The target is a Pop8-like domain-containing protein from the mushroom family Strophariaceae, annotated as a subunit of ribonucleases P/MRP, RNA-protein enzymes that process other RNAs. The chain modelled here may be only one domain of it.

Target sequence: MQTTFLKAENFYFRLKVAPPTKNDLAIRKTIADALSQSFGQTSAATFLDILWTSEDGKECVIRVQRGDATKVAAALASWKELPRLSVSNESAFLPSILPTNGGL

The site is mostly greasy, with a few polar handles. Strands contribute Asn10, Tyr12, Leu51, Trp52, Thr53 and Arg63; a short helical turn adds Leu94, Pro95 and Ser96; loops supply Glu55, Phe93, Leu98 and Leu104. Every structure and every outcome described here is computed, and nothing has been tested at the bench.

The binder is a 75-residue helical minibinder. Starting sequence: QFIFYWGFSDSDDAHDEAVDEEIRQDLRQLSRKDLIMTLRFLKWLQRWQRKKGDYIKLRKAIKAERLAKEVLAQQ

The predicted pose of the binder on its target:
């Protein structure tokens, strides 16, 4: 059995989270709910990795498949409940959205 | 990009030299600017993985940094 990485193209969002939320499951549920609200129940199963959450709970970075990026962005922009999730940065190149200038 | 799939996976294969060559090939595709940005990111990632105690991902980030420096020196 070989270790094989899938060559799916990824896309990354850096999100501001208000009120602060460190719990990965809560952030995951919020994104699933936003997708369900905007695009229907089956969209809640959209592939999502939470790569990082800040220690103060005010930010996180998520990974989605590139083909889902527009859907996720639209769902988050339409989501008006708490916690609010707003896109502060996005890119197909992960290092561009996790600058080292302030993160711990 | 393979390095970011690999770096955030739970595989404990930072010792695997076949993985090294795949990482080098991935890094060689980056512009000098993007390679420097990747180095900064990998240093930040190591601090974060150490704080979390995720030593599998920490070893992977350390290997990735070493290989990125190697590739940068060849440019």
């Amino acid at each position: 059995m070989q270790t094989t990485f899938l060559k799916a193209e990824n896309f990354y969002f850096r999100l501001k989270v208000a009120p602060p939320t460190k719990n990965d499951l809560a952030i995951r549920k919020t994104i699933a709910d936003a997708l369900s609200q905007s695009f229907g129940q089956t969209s809640a199963a959209t592939f999502l990795d939470i790569l990082w959450t800040s220690e103060d709970g005010k930010e996180c970075v998520i990974r989605v498949q590139r083909g889902d990026a527009t859907k996720v962005a639209a769902a988050l922009a339409s989501w008006k409940e708490l916690p609010r999730l707003s896109v502060s940065n996005e890119s197909a190149f992960l290092p561009s959205i996790l600058p080292t200038n302030g993160g711990l | 990009q393979f390095i970011f799939y690999w770096g955030f996976s739970d595989s404990d294969d930072a010792h695997d030299e076949a993985v090294d060559e795949e990482i080098r090939q991935d890094l060689r595709q980056l512009s000098r600017k993007d390679l420097i940005m990747t180095l900064r990111f990998l240093k930040w990632l190591q601090r974060w993985q150490r704080k979390k105690g995720d030593y599998i991902k920490l070893r992977k980030a350390i290997k990735a940094e070493r290989l990125a420096k190697e590739v940068l020196a060849q440019q």

In its modelled complex, helix 1 of the binder places Phe4, Tyr5 and Phe8 against the target, while helix 3 lays down a long stripe: Asp34, Met37, Phe41, Trp44, Trp48 and Lys51. This starting design is the first parent sequence.

Trial 1 makes the substitution Trp48Tyr. Binder Trp48, on helix 3, stacks against target Trp52. The change is predicted to be tolerated, with no real gain or loss, and the parent sequence stays. Tyr48 still packs on Trp52, so a smaller aromatic ring probably suffices here. Elsewhere, binder Tyr5 loses its contacts with target Asn10.

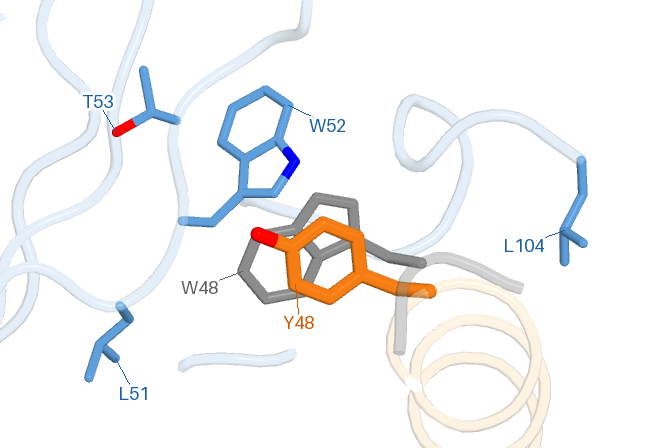
Close-up of Trp48Tyr, with the old side chain in gray, the new one in orange and target residues Leu51, Trp52, Thr53 and Leu104 in blue. In every panel, a dashed line is a polar contact in that particular model; only those that persist from model to model count as bonds in the text.

Trial 2 combines Phe2Thr/Thr38Ile. Binder Phe2, at the start of helix 1, packs on target Phe5; Thr38, on helix 3, only grazes Phe93 and Pro95. The pair is computed to be highly unfavorable, and the parent sequence stays. The model no longer settles on a trustworthy complex. Losing the Phe2 ring may contribute, since threonine offers far less greasy surface, but the two changes cannot be separated.

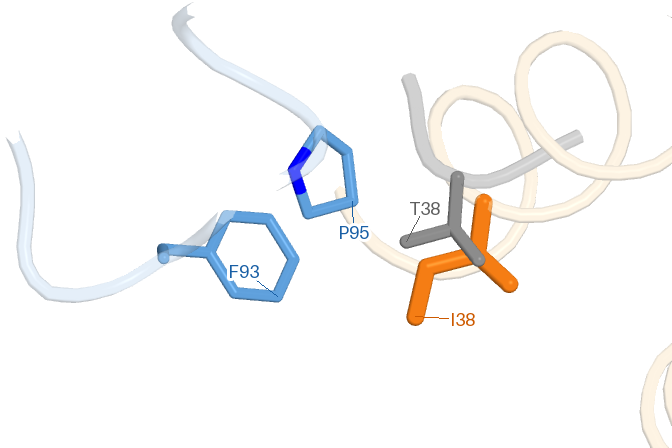
Close-up of Thr38Ile beside target residues Phe93 and Pro95.

Trial 3 tests Ser11Asp, in the loop after helix 1, where Ser11 has no lasting contact with the target. Predicted affinity decreases plainly, so the parent sequence is kept. No reliable pose emerges. Asp11 joins a stretch that already holds Asp10, Asp12 and Asp13, and the extra negative charge may strain that loop.

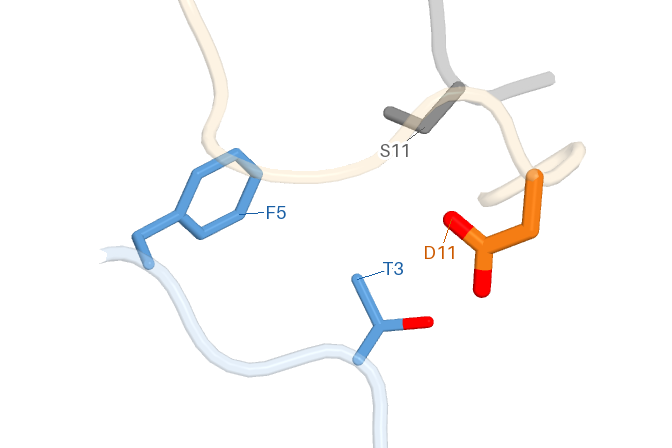
Close-up of Ser11Asp near target residues Thr3 and Phe5, with the variant laid onto the earlier design's pose.

Trial 4 turns to helix 4 with Leu72Phe. Leu72 sits away from the target. The substitution is computed to be neutral, and the parent sequence carries on. Phe72 makes no contact either, which fits the flat result. Small shifts appear at a distance: the side chain of binder Arg47 hydrogen-bonds to the backbone of target Leu104, while Tyr5 loses its contacts with Asn10.

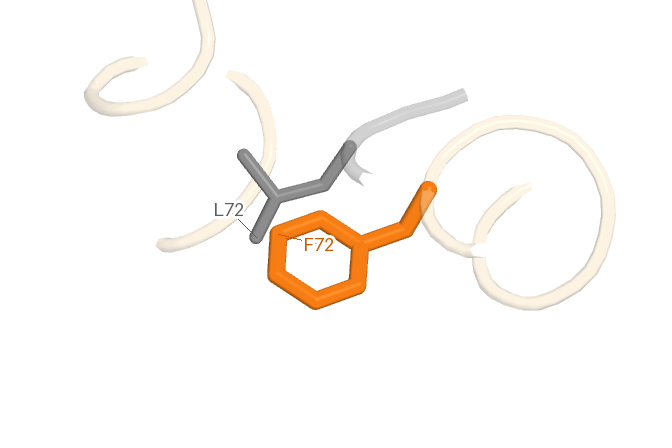
Close-up of Leu72Phe, where no target residue is close enough to be drawn.

Trial 5 is Arg47Gln, on helix 3. Arg47 has no steady partner on the target in the parent sequence. The change is predicted to diminish binding, and it is not kept. The model cannot place the variant with confidence. Glutamine removes a positive charge, but with no contact at stake, the interface does not explain the drop.

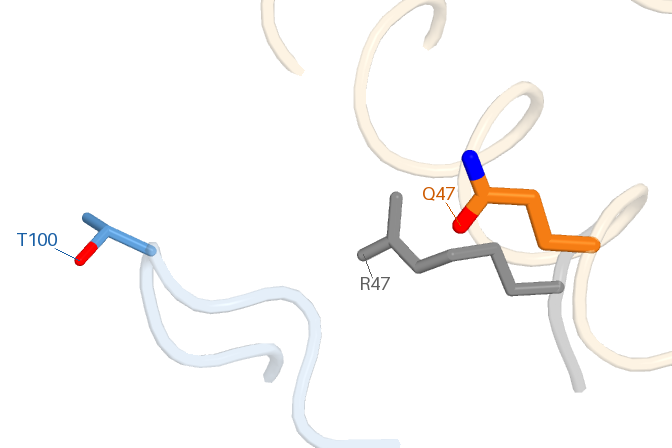
Close-up of Arg47Gln with target residue Thr100.

Trial 6 replaces a charged residue with Lys51His. Binder Lys51, near the end of helix 3, forms a salt bridge with target Glu55. The substitution is predicted to be severely damaging, and the parent sequence stands. The modelled complex loses its definition. Histidine is shorter and mostly uncharged at neutral pH, so it is probably a poor replacement opposite an acidic residue.

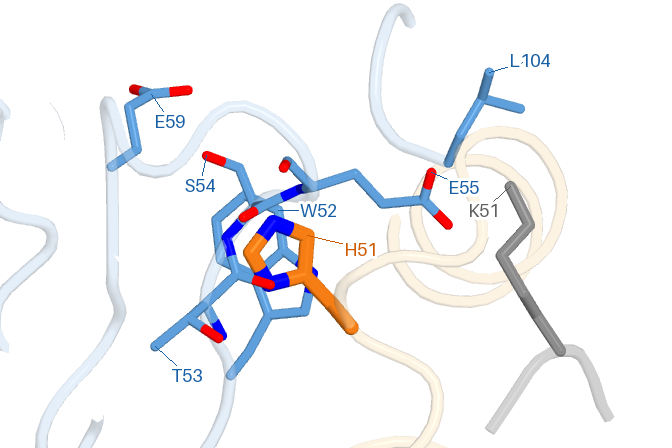
Close-up of Lys51His among target residues Trp52, Thr53, Ser54, Glu55, Glu59 and Leu104, with the variant laid onto the earlier design's pose.

Trial 7 pairs Tyr5Gln/Trp44Val. Tyr5, on helix 1, packs on target Ala8 and Asn10 and hydrogen-bonds to Asn10 and the backbone of Ala8; Trp44, on helix 3, covers Trp52, Leu98, Thr100 and Gly103. Together they leave predicted affinity about level, and neither is carried forward. Gln5 keeps only the hydrogen bond to the Ala8 backbone, and Val44 reaches only Leu104. Binder Trp48 picks up Leu51, which may offset some of the lost contact.

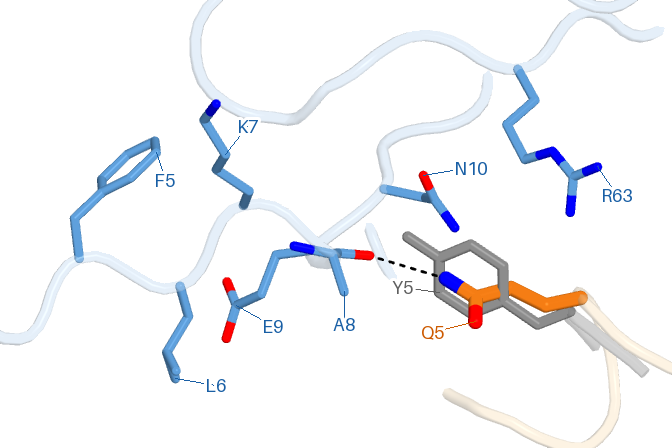
Close-up of Tyr5Gln with target residues Phe5, Leu6, Lys7, Ala8, Glu9, Asn10 and Arg63.

Trial 8 returns to position 47 with Arg47Pro, again starting from an arginine without a steady target contact. The result is neutral by prediction, and the parent sequence remains. This is surprising, because proline usually disfavors the middle of a helix. Pro47 touches nothing on the target, but Trp48 gains Leu51 and a side-chain hydrogen bond to the Thr53 backbone, and binder Lys52 pairs with target Asp24. Tyr5 loses Asn10, so gains and losses may roughly cancel.

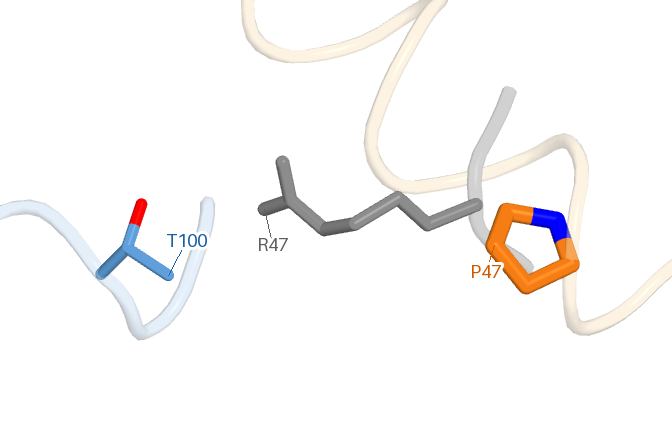
Close-up of Arg47Pro with target residue Thr100.

Trial 9 makes the conservative change Asp13Glu in the loop after helix 1, at a residue that does not engage the target. It is computed to be unfavorable, and the parent sequence is retained. The pose becomes uncertain. Charge is preserved and only length changes, so the contacts offer no explanation.

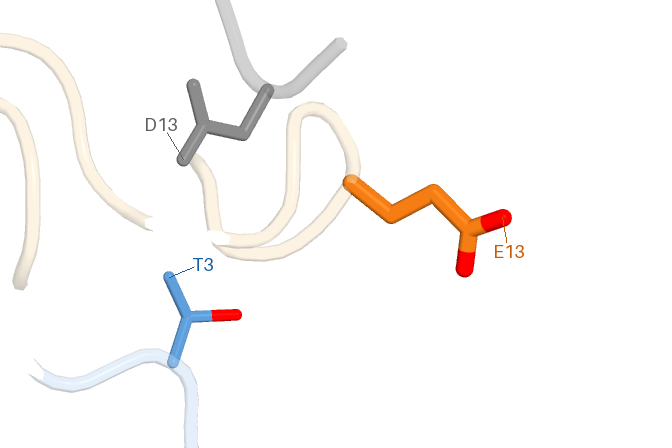
Close-up of Asp13Glu near target residue Thr3, with the variant laid onto the earlier design's pose.

Trial 10 is Phe8Ser, on helix 1. Binder Phe8 packs on target Leu51 and Leu94. Binding is predicted to weaken, and the substitution is dropped. No dependable complex forms in the model. Serine is small and polar, so it likely cannot replace a ring between two leucines.

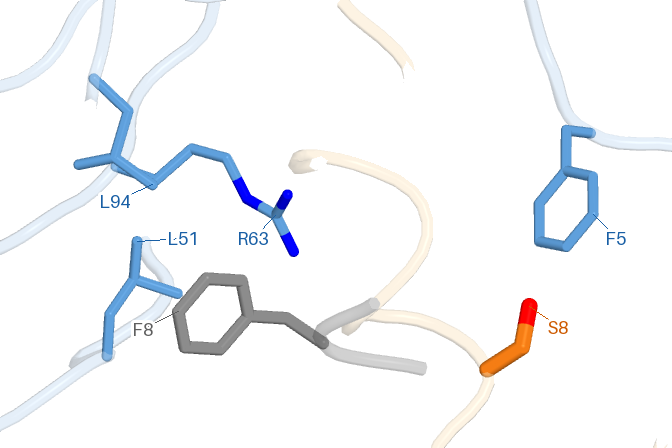
Close-up of Phe8Ser with target residues Phe5, Leu51, Arg63 and Leu94, the variant laid onto the earlier design's pose.

Trial 11 revisits position 5 with Tyr5Asp. As before, the parent tyrosine packs on Ala8 and Asn10 and hydrogen-bonds to both. This substitution is predicted to boost binding, and Asp5 joins the parent sequence. It keeps a hydrogen bond to Asn10 and adds a salt bridge to target Arg63. A negative charge facing that arginine is the likely benefit, one that neutral glutamine could not supply.

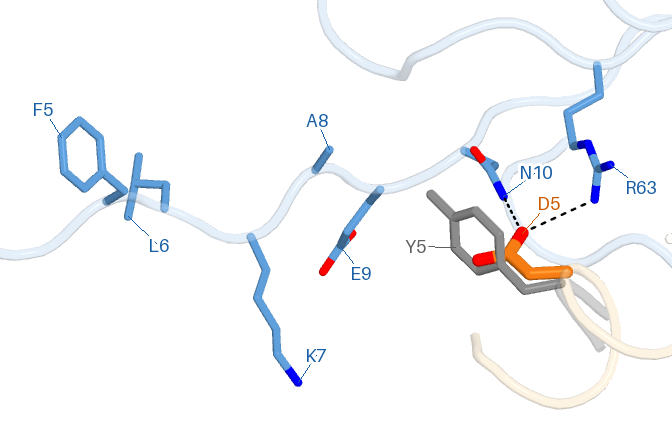
Close-up of Tyr5Asp with target residues Phe5, Leu6, Lys7, Ala8, Glu9, Asn10 and Arg63.

Trial 12 makes Trp48Val in this new background, where Trp48 packs on target Leu51 and Trp52. The change is computed to be favorable, and Val48 is carried forward. Valine still packs on Trp52 but gives up Leu51. A compact greasy side chain may simply fit better here than a bulky ring.

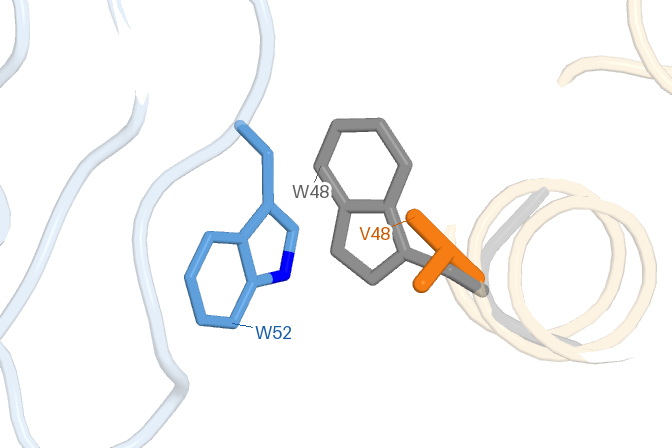
Close-up of Trp48Val at target residue Trp52, with the old binder laid onto the new pose.

Trial 13 tries Asp34Asn, near the start of helix 3, where Asp34 packs on target Phe93. Predicted affinity hardly moves, and the parent sequence keeps its aspartate. Asn34 makes the same contact, which suggests that the charge matters little at this spot.

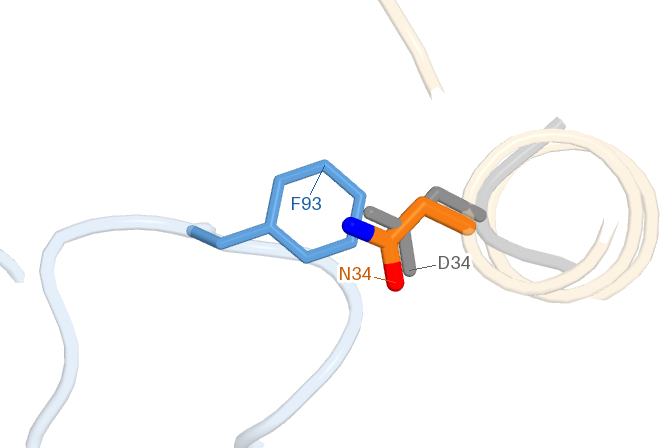
Close-up of Asp34Asn with target residue Phe93.

Trial 14 joins Glu22Ile/Arg47Leu. Glu22, on helix 2, brushes target Thr3 and Thr4, and Arg47 lightly meets Leu104. The pair is predicted to be strongly damaging and is discarded, with no convincing pose. Two charged residues become greasy at once, which may harm the binder's own solubility or folding, but the blame cannot be assigned to either.

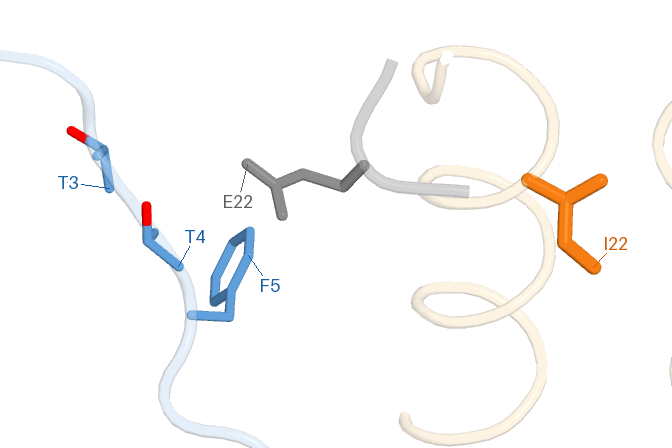
Close-up of Glu22Ile near target residues Thr3, Thr4 and Phe5, with the variant laid onto the earlier design's pose.

Trial 15 is Phe41Arg, in the middle of helix 3. Phe41 packs on target Leu94, Pro95 and Leu98. Predicted affinity falls sharply, and the parent sequence holds. The complex is no longer confidently modelled. A positive charge is probably costly against such an apolar patch.

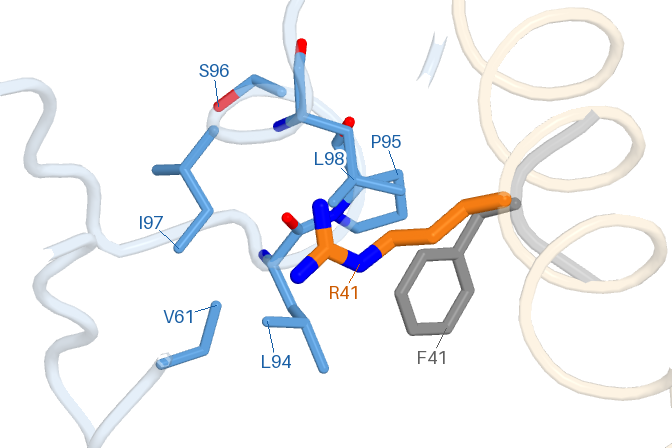
Close-up of Phe41Arg with target residues Val61, Leu94, Pro95, Ser96, Ile97 and Leu98, the variant laid onto the earlier design's pose.

Trial 16 combines Trp44Phe/Gln49Trp on helix 3. Trp44 packs on target Trp52, Leu98 and Leu104, whereas Gln49 has no steady contact. The pair is predicted to be advantageous, and both substitutions enter the parent sequence. Phe44 keeps all three contacts, and Trp49 just reaches Leu51. Binder Phe8, Phe41 and Leu45 now also pack on Trp52. That fuller greasy contact may explain the gain, though the share of each change is unknown.

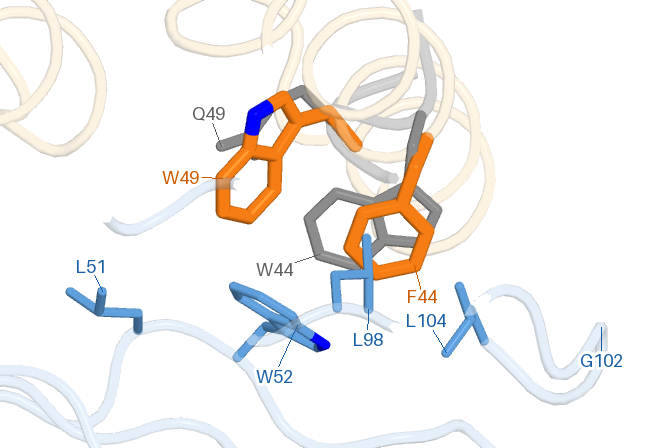
Close-up of Trp44Phe/Gln49Trp with target residues Leu51, Trp52, Leu98, Gly102 and Leu104.

Trial 17 tests Asp34Asn/Val48Tyr. Asp34 packs on target Phe93, and Val48 on Trp52. Together they are computed to be unfavorable, so neither is kept. Asn34 and Tyr48 retain those contacts, and the tyrosine side chain adds a hydrogen bond to the Thr53 backbone. However, Phe8 and Phe41 lose Trp52, and Thr38 loses Pro95. The larger ring may disturb its neighbors, although the pair is not separated here.

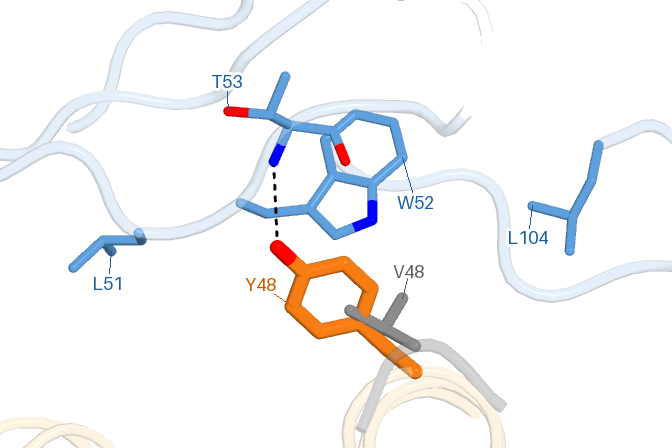
Close-up of Val48Tyr with target residues Leu51, Trp52, Thr53 and Leu104.

Trial 18 makes Phe41Leu. Phe41 now packs on target Trp52, Leu94, Pro95 and Leu98. The substitution is predicted to be tolerated without improvement, and the parent sequence stays. Leu41 keeps all four contacts, so greasy character seems to matter more than aromaticity. Binder Gln1 gains Phe93, while Met37 and Thr38 lose Pro95 and Val48 loses Trp52.

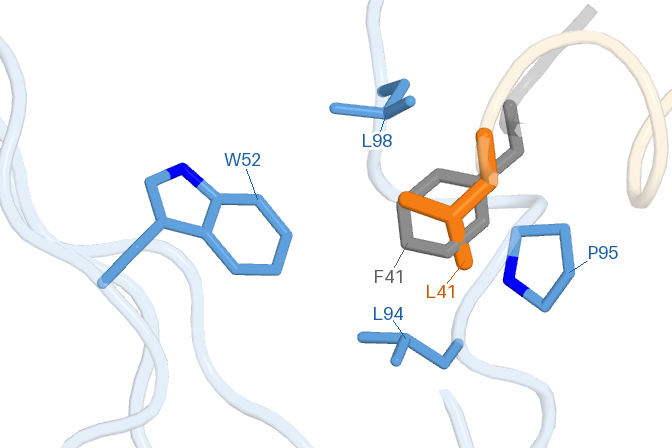
Close-up of Phe41Leu with target residues Trp52, Leu94, Pro95 and Leu98.

Trial 19 is Met37Leu, on helix 3, where Met37 packs on target Phe93, Pro95 and Ser96. Predicted binding is essentially unchanged, and methionine remains. Leu37 touches Phe93 and Pro95 only lightly, but it is similarly greasy, which may be why little is lost.

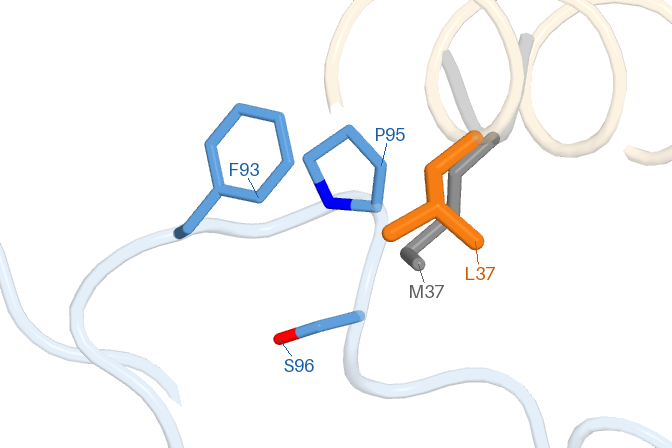
Close-up of Met37Leu with target residues Phe93, Pro95 and Ser96.

The best design is therefore the parent sequence left by trial 16, carrying Tyr5Asp, Trp48Val, Trp44Phe and Gln49Trp. Its predicted binding is far better than that of the starting design, and its modelled interface is confident.

Final sequence: QFIFDWGFSDSDDAHDEAVDEEIRQDLRQLSRKDLIMTLRFLKFLQRVWRKKGDYIKLRKAIKAERLAKEVLAQQ

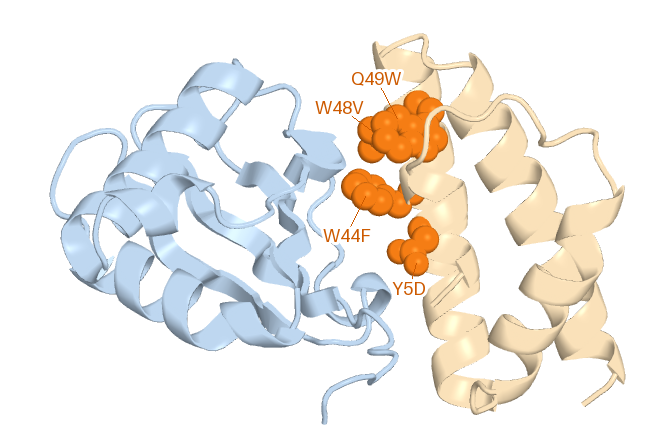
The whole final complex, with the target in pale blue, the binder in pale orange and the side chains that differ from the start as orange spheres.

Taken together, the predictions favor a greasy helical face with charges placed only where the target offers a partner. On helix 3, position 41 wants an apolar side chain against Leu94, Pro95 and Leu98: phenylalanine and leucine both serve, and arginine does not. Position 37 accepts methionine or leucine near Phe93 and Pro95. At position 48, beside Trp52, compact valine is preferred to tryptophan; tyrosine merely matches tryptophan, and it does worse than valine when Asp34Asn comes with it. Phenylalanine at 44 is favored together with Trp49, but neither has been tested alone.

On helix 1, position 8 needs a greasy ring rather than serine, and position 5 favors aspartate, which can meet both Asn10 and Arg63. At the far end of helix 3, Lys51 should keep its positive charge for Glu55. Position 34 takes aspartate or asparagine against Phe93.

The predictions also advise caution away from the contacts. Ser11Asp and Asp13Glu both hurt in the loop after helix 1. Position 47 follows no simple rule: glutamine is unfavorable, proline is neutral, and leucine has been seen only in a damaging pair.